Client: The target is the toxin RelG: MSYTVHILPRAQRQLAKLPAEVYPRVREALRALAEEPRPVGCRKLVGREGWRLRVGQYRVIYEIDDEQRLVTILDIGHRREVYRNSL

My starting nanobody is: QVQLVESGGGLVQTGDSLRLSCAASGRTSSLDVMGWFRQAPGKERELVAAIIWNSGATYYADFAKGRFTISRDNAKNMLYLRMSSLKPEDTAVYYCAADTEIPLDYRPSDFDYWGQGTQVTVSS

Folding the sequences together gives this model.
């Protein structure tokens, strides 16, 4: 059974501002989390709840609720910007 | 509070090109995505193409790739669909749609604002 992917308002704003050449890869990565929330290349964050997925120079910060089969997208950004928030 | 009005439909022959237009008015500053959908007789409404309003990033359904081009003019609040190499199976009512959030799957249920549609008929 697939997961529902929910994108929080902050991540929605970040999605709207992605460069046109980056957006398709990020979109596909988010859609793929519905079928496999822990894909190859994801990492559990250290010192906080959540997960990180790499998409080129961009990072997606998200949380997984297996009971509700819900993936919540918290943050999308260039690796320098996202690393500031993920600590 | 967004109104969408399509124009440019009509009767054309196989192989022709046609450009559809959609004028957006009202509270358009909150729109993040616009797109074109189509509905042929007896079929479900389906995505043709979508565009992220600010960045211009585009997405195309498989049948549209290589034949259709979505574009926008932010200054005029206009969305366009240029259709080339038209086929009888492209015959449908074409709808302009918009939303304040970017959906992942571009389903009809993900868009809050719709135009009334414009008919495109492609004869053999």
């Amino acid at each position: 059974m697939s997961y529902t992917v929910h994108i929080l308002p902050r991540a929605q704003r970040q999605l709207a501002k992605l460069p046109a050449e980056v957006y398709p890869r990020v979109r596909e990565a988010l859609r793929a989390l519905a079928e496999e929330p822990r894909p190859v290349g994801c990492r559990k964050l250290v010192g906080r709840e959540g997960w990180r997925l790499r998409v080129g120079q961009y990072r997606v910060i998200y949380e997984i609720d297996d009971e509700q089969r819900l993936v919540t997208i918290l943050d999308i950004g260039h690796r320098r910007e996202v690393y500031r928030n993920s600590l | 509070q967004v109104q969408l009005v399509e124009s440019g439909g009509g009767l054309v022959q196989t192989g022709d090109s046609l450009r559809l237009s959609c004028a957006a008015s009202g509270r358009t500053s909150s729109l993040d995505v616009m797109g074109w959908f189509r509905q042929a007789p007896g079929k479900e409404r389906e995505l043709v193409a979508a565009i992220i309003w600010n960045s211009g990033a585009t997405y195309y359904a498989d049948f549209a790739k290589g034949r259709f081009t979505i574009s926008r003019d932010n200054a005029k609040n206009m969305l366009y669909l240029r259709m080339s190499s038209l086929k009888p199976e492209d015959t449908a009512v074409y709808y302009c749609a918009a939303d304040t959030e970017i959906p992942l799957d571009y389903r009809p249920s993900d868009f809050d604002y719709w135009g009334q549609g414009t008919q495109v008929t492609v004869s053999s």

Where does it sit?

Consultant: On a mostly helical patch of the target: Q12, L15, A16, Y23, R27, L30 and R31 in helices, V5 and I7 in strand, and L18 and A20 in a loop. The nanobody meets it through CDR2 and CDR3. All structures and binding effects here are predictions, and none is measured. Numbering runs sequentially along each chain, with no antibody scheme. Every swap is in the nanobody, and each design is built on and compared with the best so far, the reference.

Client: What do S55G and A57S in CDR2 do, together with D105E in CDR3?

Consultant: Predicted affinity falls sharply, and the complex has no reliable pose. In the reference, binder S55 grazes the site, A57 rests against target A20 and Y23, and D105 forms a salt bridge with target R31. A more polar 57 or a longer acid at 105 might disturb that fit, but their effects can't be separated.

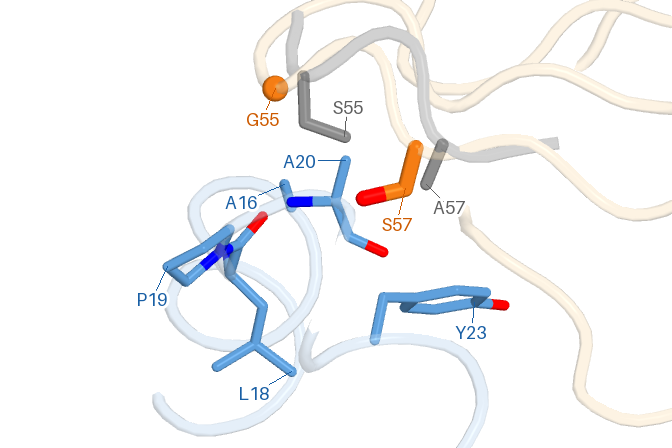
A57S and S55G near target A16, L18, A20 and Y23, with old side chains gray, new ones orange and target residues blue. Only one of the repeated predictions is pictured each time, with dashes for its possible hydrogen bonds; the text goes by what most predictions agree on, which may be fewer bonds.

Client: And D32Q in CDR1 with I52F in CDR2?

Consultant: The pair is predicted to diminish binding greatly. Binder D32 only brushes target A16, while I52 lies against target Y23. Both replacements are larger, so crowding is plausible, though no trustworthy pose emerges to show it.

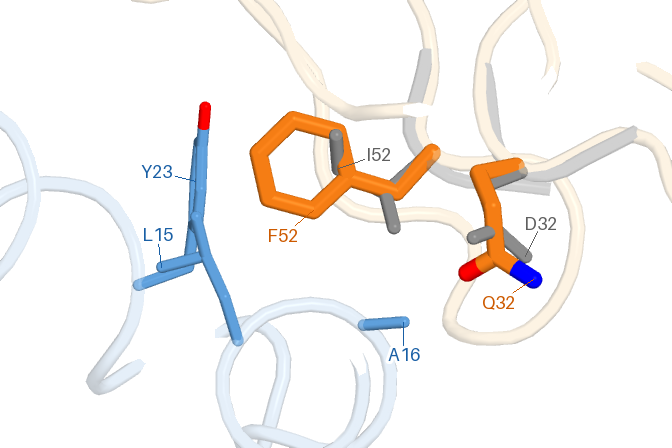
I52F and D32Q, overlaid on the reference pose, near target L15, A16 and Y23.

Client: What about L104D alone, in CDR3?

Consultant: Predicted affinity drops steeply, with no dependable pose. Binder L104 nestles among target V5, I7, L30 and R31, and its backbone hydrogen-bonds to target R27. Aspartate probably pays heavily for giving up water in that largely hydrophobic pocket, despite the arginines nearby.

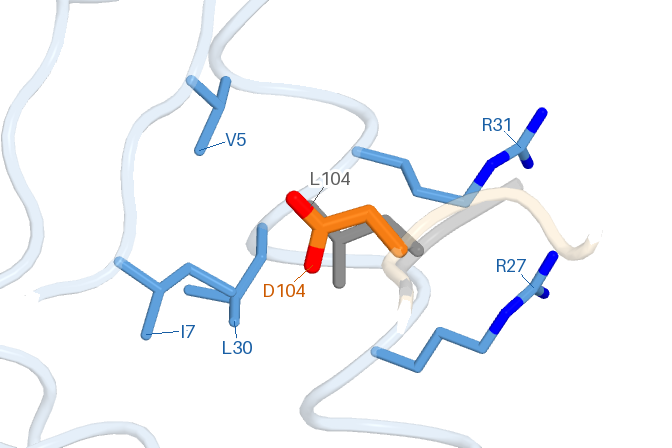
L104D, overlaid on the reference pose, among target V5, I7, R27, L30 and R31.

Client: How does Y106P fare, further along that loop?

Consultant: Predicted binding is about level, and the reference stays. Proline gives up the tyrosine's hydrogen bond to target Y23 and its packing against target R27, and binder L104 loses touch with target V5. However, binder Y59 gains a hydrogen bond to R27, which may compensate.

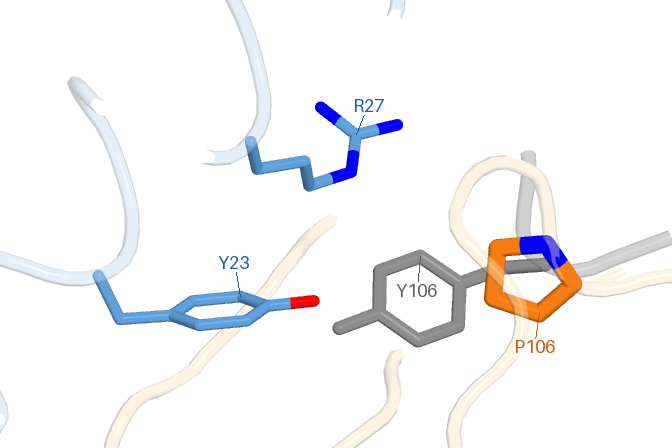
Y106P beside target Y23 and R27.

Client: Suppose CDR3 takes E101K and I102V.

Consultant: That is predicted to boost binding, and it becomes the reference. Binder K101 leans on target Q12 as the glutamate did. V102 keeps the packing against target L15, A16 and Y23, though the backbone hydrogen bond to Q12 drops out. Binder I52 now also reaches target A16, and L104 adds packing against target R27. The seating may be snugger, but neither swap can be credited alone.

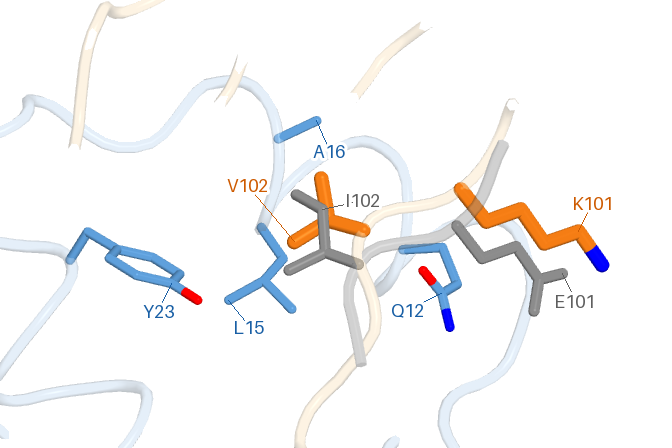
I102V and E101K with target Q12, L15, A16 and Y23.

Client: What happens with N54I in CDR2?

Consultant: Predicted affinity rises, so I54 joins K101 and V102 in the reference. The asparagine has no lasting contact, whereas isoleucine lies against target K17, perhaps using the hydrocarbon stretch of the lysine. The gain comes even though binder L104 gives up its new packing against target R27.

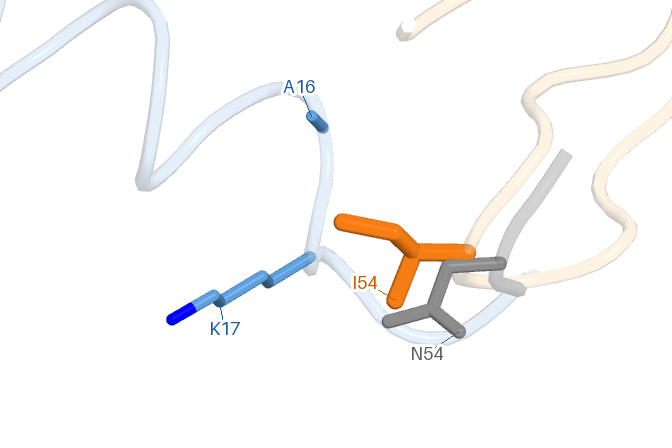
N54I near target A16 and K17.

Client: And three aromatics, D32F, I52W and D105Y?

Consultant: They are predicted to diminish binding severely, and no pose is convincing. In the current reference, binder D32 and I52 both press on target A16, and I52 also on target Y23, so large rings may not fit. Tyrosine at 105 also removes the charge that pairs with target R31.

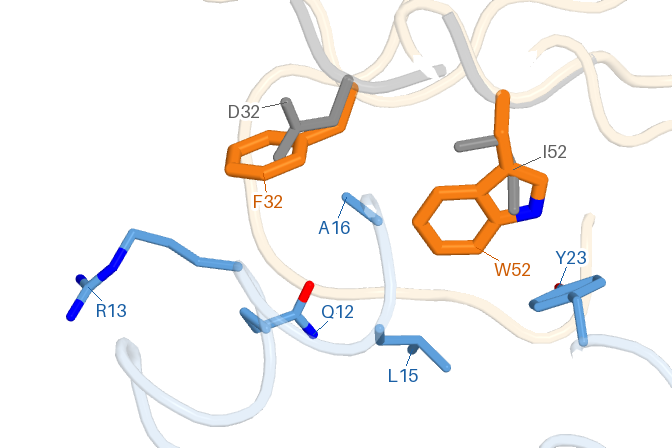
I52W and D32F, overlaid on the reference pose, near target Q12, R13, L15, A16 and Y23.

Client: What about D32Y, Y59W and Y106H?

Consultant: Predicted affinity plunges, leaving the pose unresolved. The design adds bulk beside target A16 and alters both binder tyrosines that lie against target R27, including the one hydrogen-bonded to target Y23. Any of these could contribute.

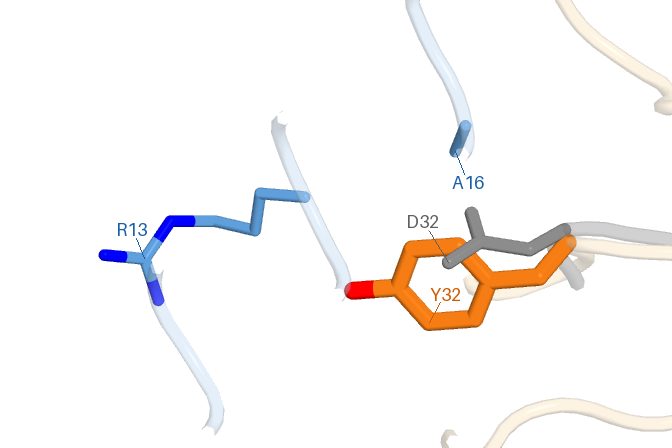
D32Y, overlaid on the reference pose, near target R13 and A16.

Client: Does V102I, restoring the original residue, change much?

Consultant: It is predicted to diminish binding sharply, with no reliable pose. Binder V102 touches target L15, A16 and Y23, and in this reference its backbone again hydrogen-bonds to target Q12. Isoleucine makes those same contacts in the starting design, so they don't explain the loss. The surrounding swaps may matter.

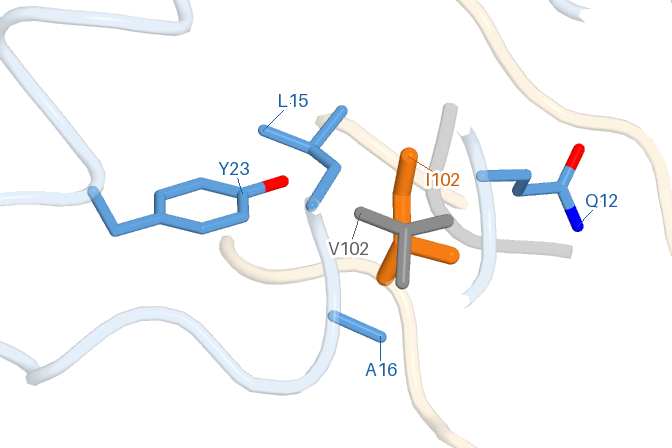
V102I with target Q12, L15, A16 and Y23.

Client: How about I52N, Y59A and D105G?

Consultant: There is a large fall in predicted affinity, and no placement can be trusted. Three supports change together: binder 52 turns polar against target A16 and Y23, 59 loses its ring against target R27, and 105 loses its salt bridge to target R31. Their combined loss is a likely cause.

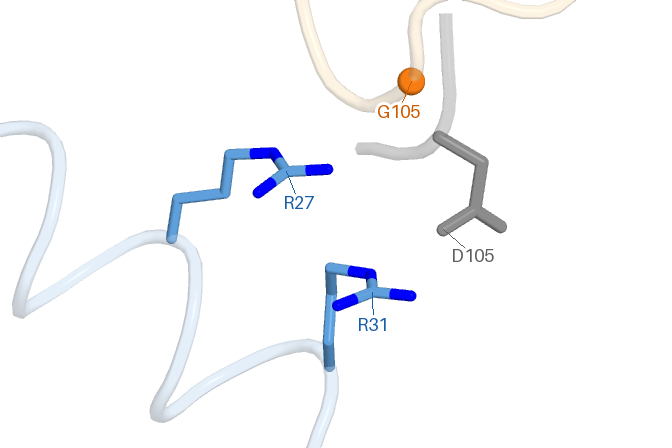
D105G, overlaid on the reference pose, near target R27 and R31.

Client: And V102I paired with D112A, also in CDR3?

Consultant: Predicted affinity falls a long way, and the nanobody docks differently. Binder I102 now packs against target Q12 and L15, and its backbone hydrogen bond moves from Q12 to target Y23. Binder 112 makes no steady contact as either residue, and alanine there doesn't rescue V102I.

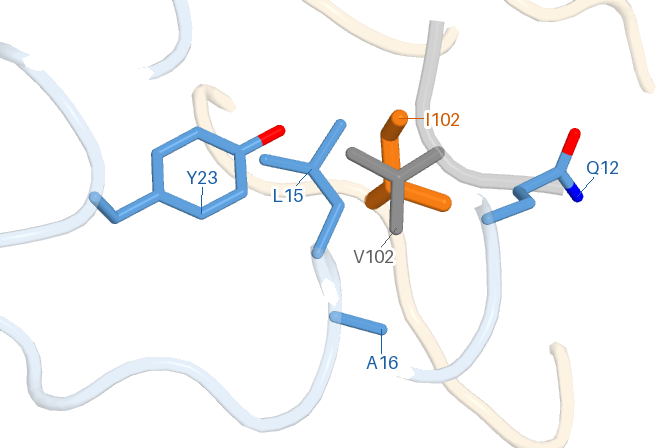
V102I shown with target Q12, L15, A16 and Y23.

Client: What do I52V, Y59H and D105L give?

Consultant: A design predicted to diminish binding heavily, without a credible pose. Valine shortens the binder's reach toward target A16 and Y23, histidine offers target R27 a smaller ring, and leucine can't form a salt bridge with target R31. Which matters most is unclear.

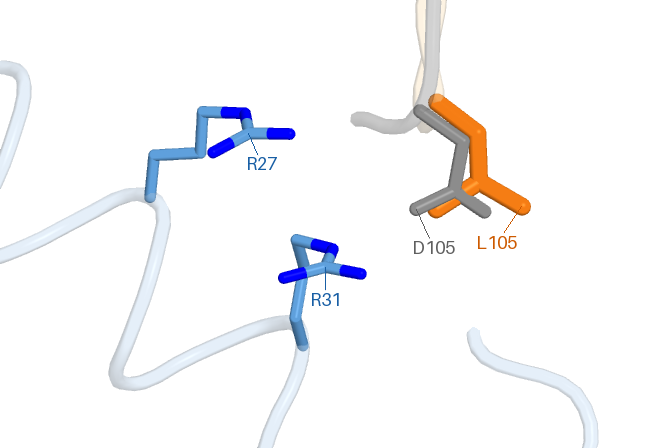
D105L, overlaid on the reference pose, near target R27 and R31.

Client: Take D32L, V102G and D105E.

Consultant: Predicted affinity tumbles, and the pose is uncertain. Glycine removes the binder side chain that meets target L15, A16 and Y23, and may loosen CDR3. Leucine adds bulk by A16, and glutamate shifts the charge facing target R31, so the glycine can't take all the blame.

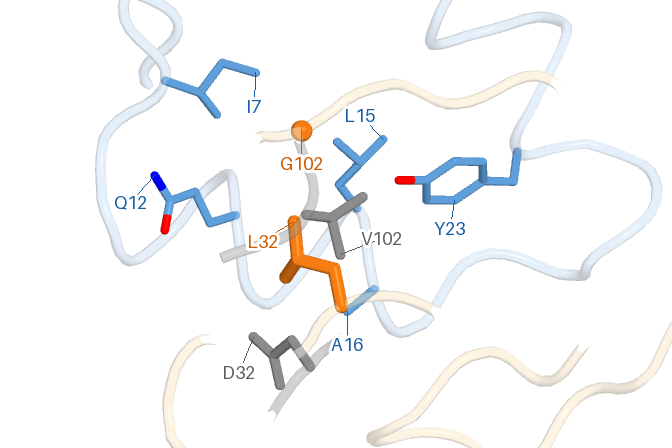
V102G and D32L near target Q12, L15, A16 and Y23.

Client: What about the neighbours V102A and P103L?

Consultant: Together they are predicted to diminish binding greatly, again with no dependable pose. Alanine offers less surface to target L15, A16 and Y23. Binder P103 only skims Y23, but its rigid ring may help shape the loop between 102 and 104.

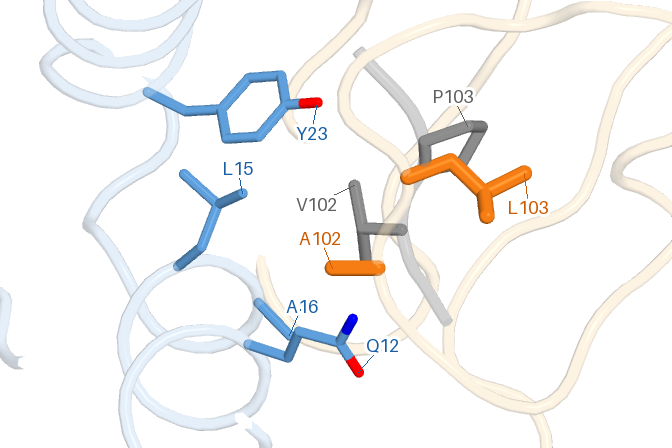
V102A and P103L with target Q12, L15, A16 and Y23.

Client: And Y106F, which removes just a hydroxyl?

Consultant: Predicted affinity falls. The ring still lies against target R27, but the hydrogen bond to target Y23 is gone. That bond probably helps, yet it can't be indispensable: Y106P loses it at no clear cost in the starting design, where binder Y59 gains another.

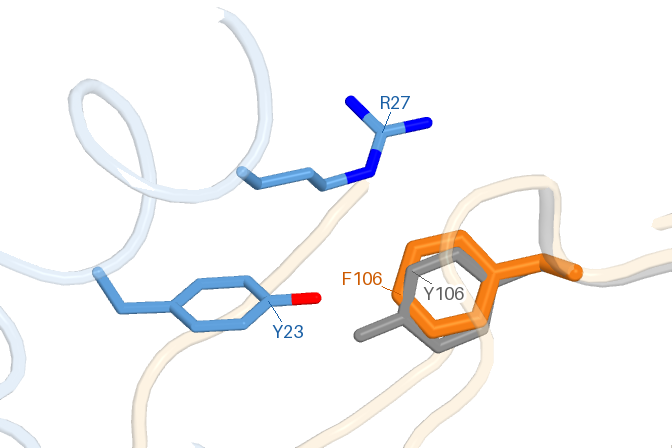
Y106F beside target Y23 and R27.

Client: How do D32N, V102I and L104I work together?

Consultant: They are predicted to boost binding, and all three enter the reference. Binder N32 only grazes target A16. I102 keeps the backbone hydrogen bond to target Q12 and the packing on L15 and A16, but leaves Y23. I104 holds target V5, L30 and R31 and the backbone bond to R27, but leaves I7. Binder Y106 also stops packing against R27. These thinner contacts don't explain the gain. Since V102I alone is predicted to hurt, its effect seems to depend on its partners.

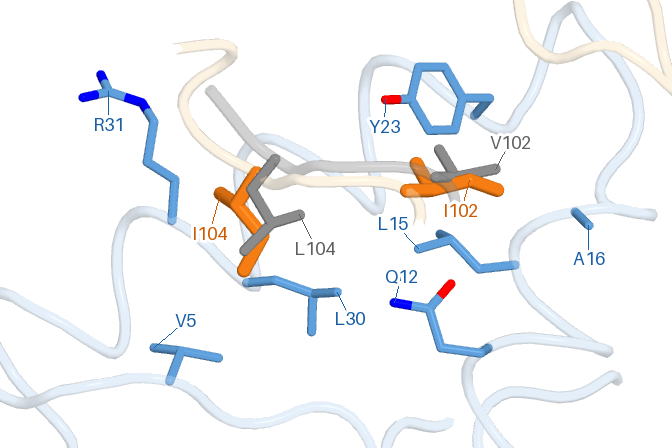
L104I and V102I with target V5, Q12, L15, A16, Y23, L30 and R31.

Client: What of W53R in CDR2, with D105N and P108A in CDR3?

Consultant: Predicted binding is essentially unchanged, so the reference stands. Binder 53 and 108 have no steady contact before or after. D105 by now only packs against target R31, with no salt bridge, and N105 just brushes target R27 and R31. The charge seems dispensable in this setting.

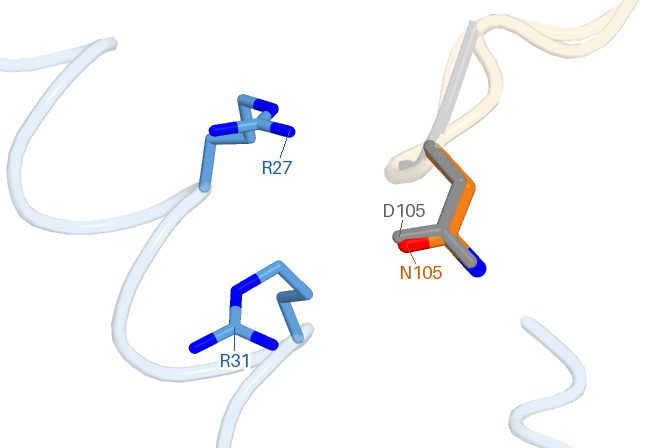
D105N near target R27 and R31.

Client: And P108A by itself?

Consultant: Predicted affinity holds steady, and the swap isn't kept. Neither proline nor alanine makes lasting contact with the target, which fits a position that contributes little.

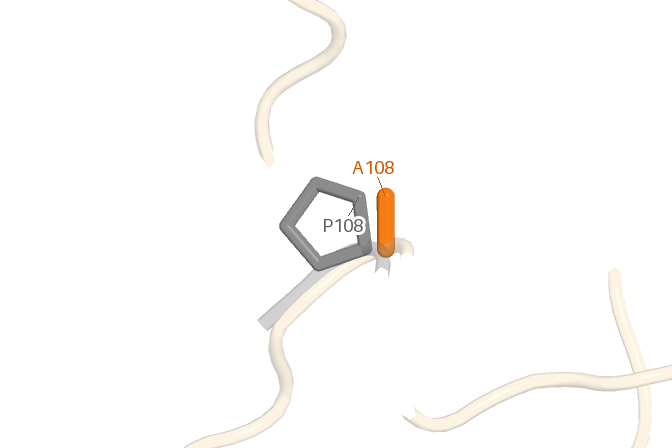
P108A, with no target residue close enough to be drawn.

Client: Which design comes out best overall?

Consultant: The one carrying D32N, N54I, E101K and L104I, with 102 back at isoleucine. Its predicted affinity is far above the start's, and its interface is modelled with confidence.

Its sequence is: QVQLVESGGGLVQTGDSLRLSCAASGRTSSLNVMGWFRQAPGKERELVAAIIWISGATYYADFAKGRFTISRDNAKNMLYLRMSSLKPEDTAVYYCAADTKIPIDYRPSDFDYWGQGTQVTVSS

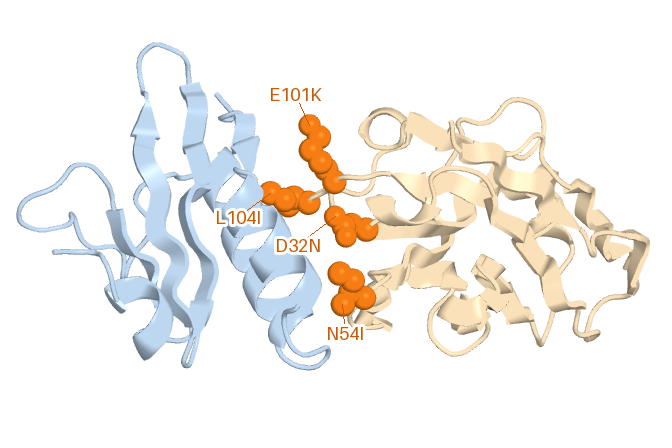
The whole final complex, with the target pale blue, the binder pale orange and side chains that differ from the start as orange spheres.

Client: So what does this target want from a binder?

Consultant: The predictions favor two branched hydrophobic side chains in CDR3. Binder 104 takes leucine or isoleucine against target V5, L30 and R31. Binder 102 takes valine or isoleucine, depending on the other swaps, against target L15 and A16. Their backbones hydrogen-bond to target R27 and Q12, respectively.

Around them, the best design has binder K101 on target Q12, Y106 hydrogen-bonded to target Y23, I52 and A57 against that same tyrosine, and Y59 on target R27. Isoleucine is favored over asparagine at 54, although its contact with target K17 doesn't persist. Aspartate or asparagine serves at 105 in the final setting, and 108 tolerates alanine.

The predictions argue against aspartate at 104 and phenylalanine at 106. They also disfavor designs with larger residues at 32, replacements at 52 or 59, or glycine or alanine at 102, though those warnings rest only on combined swaps.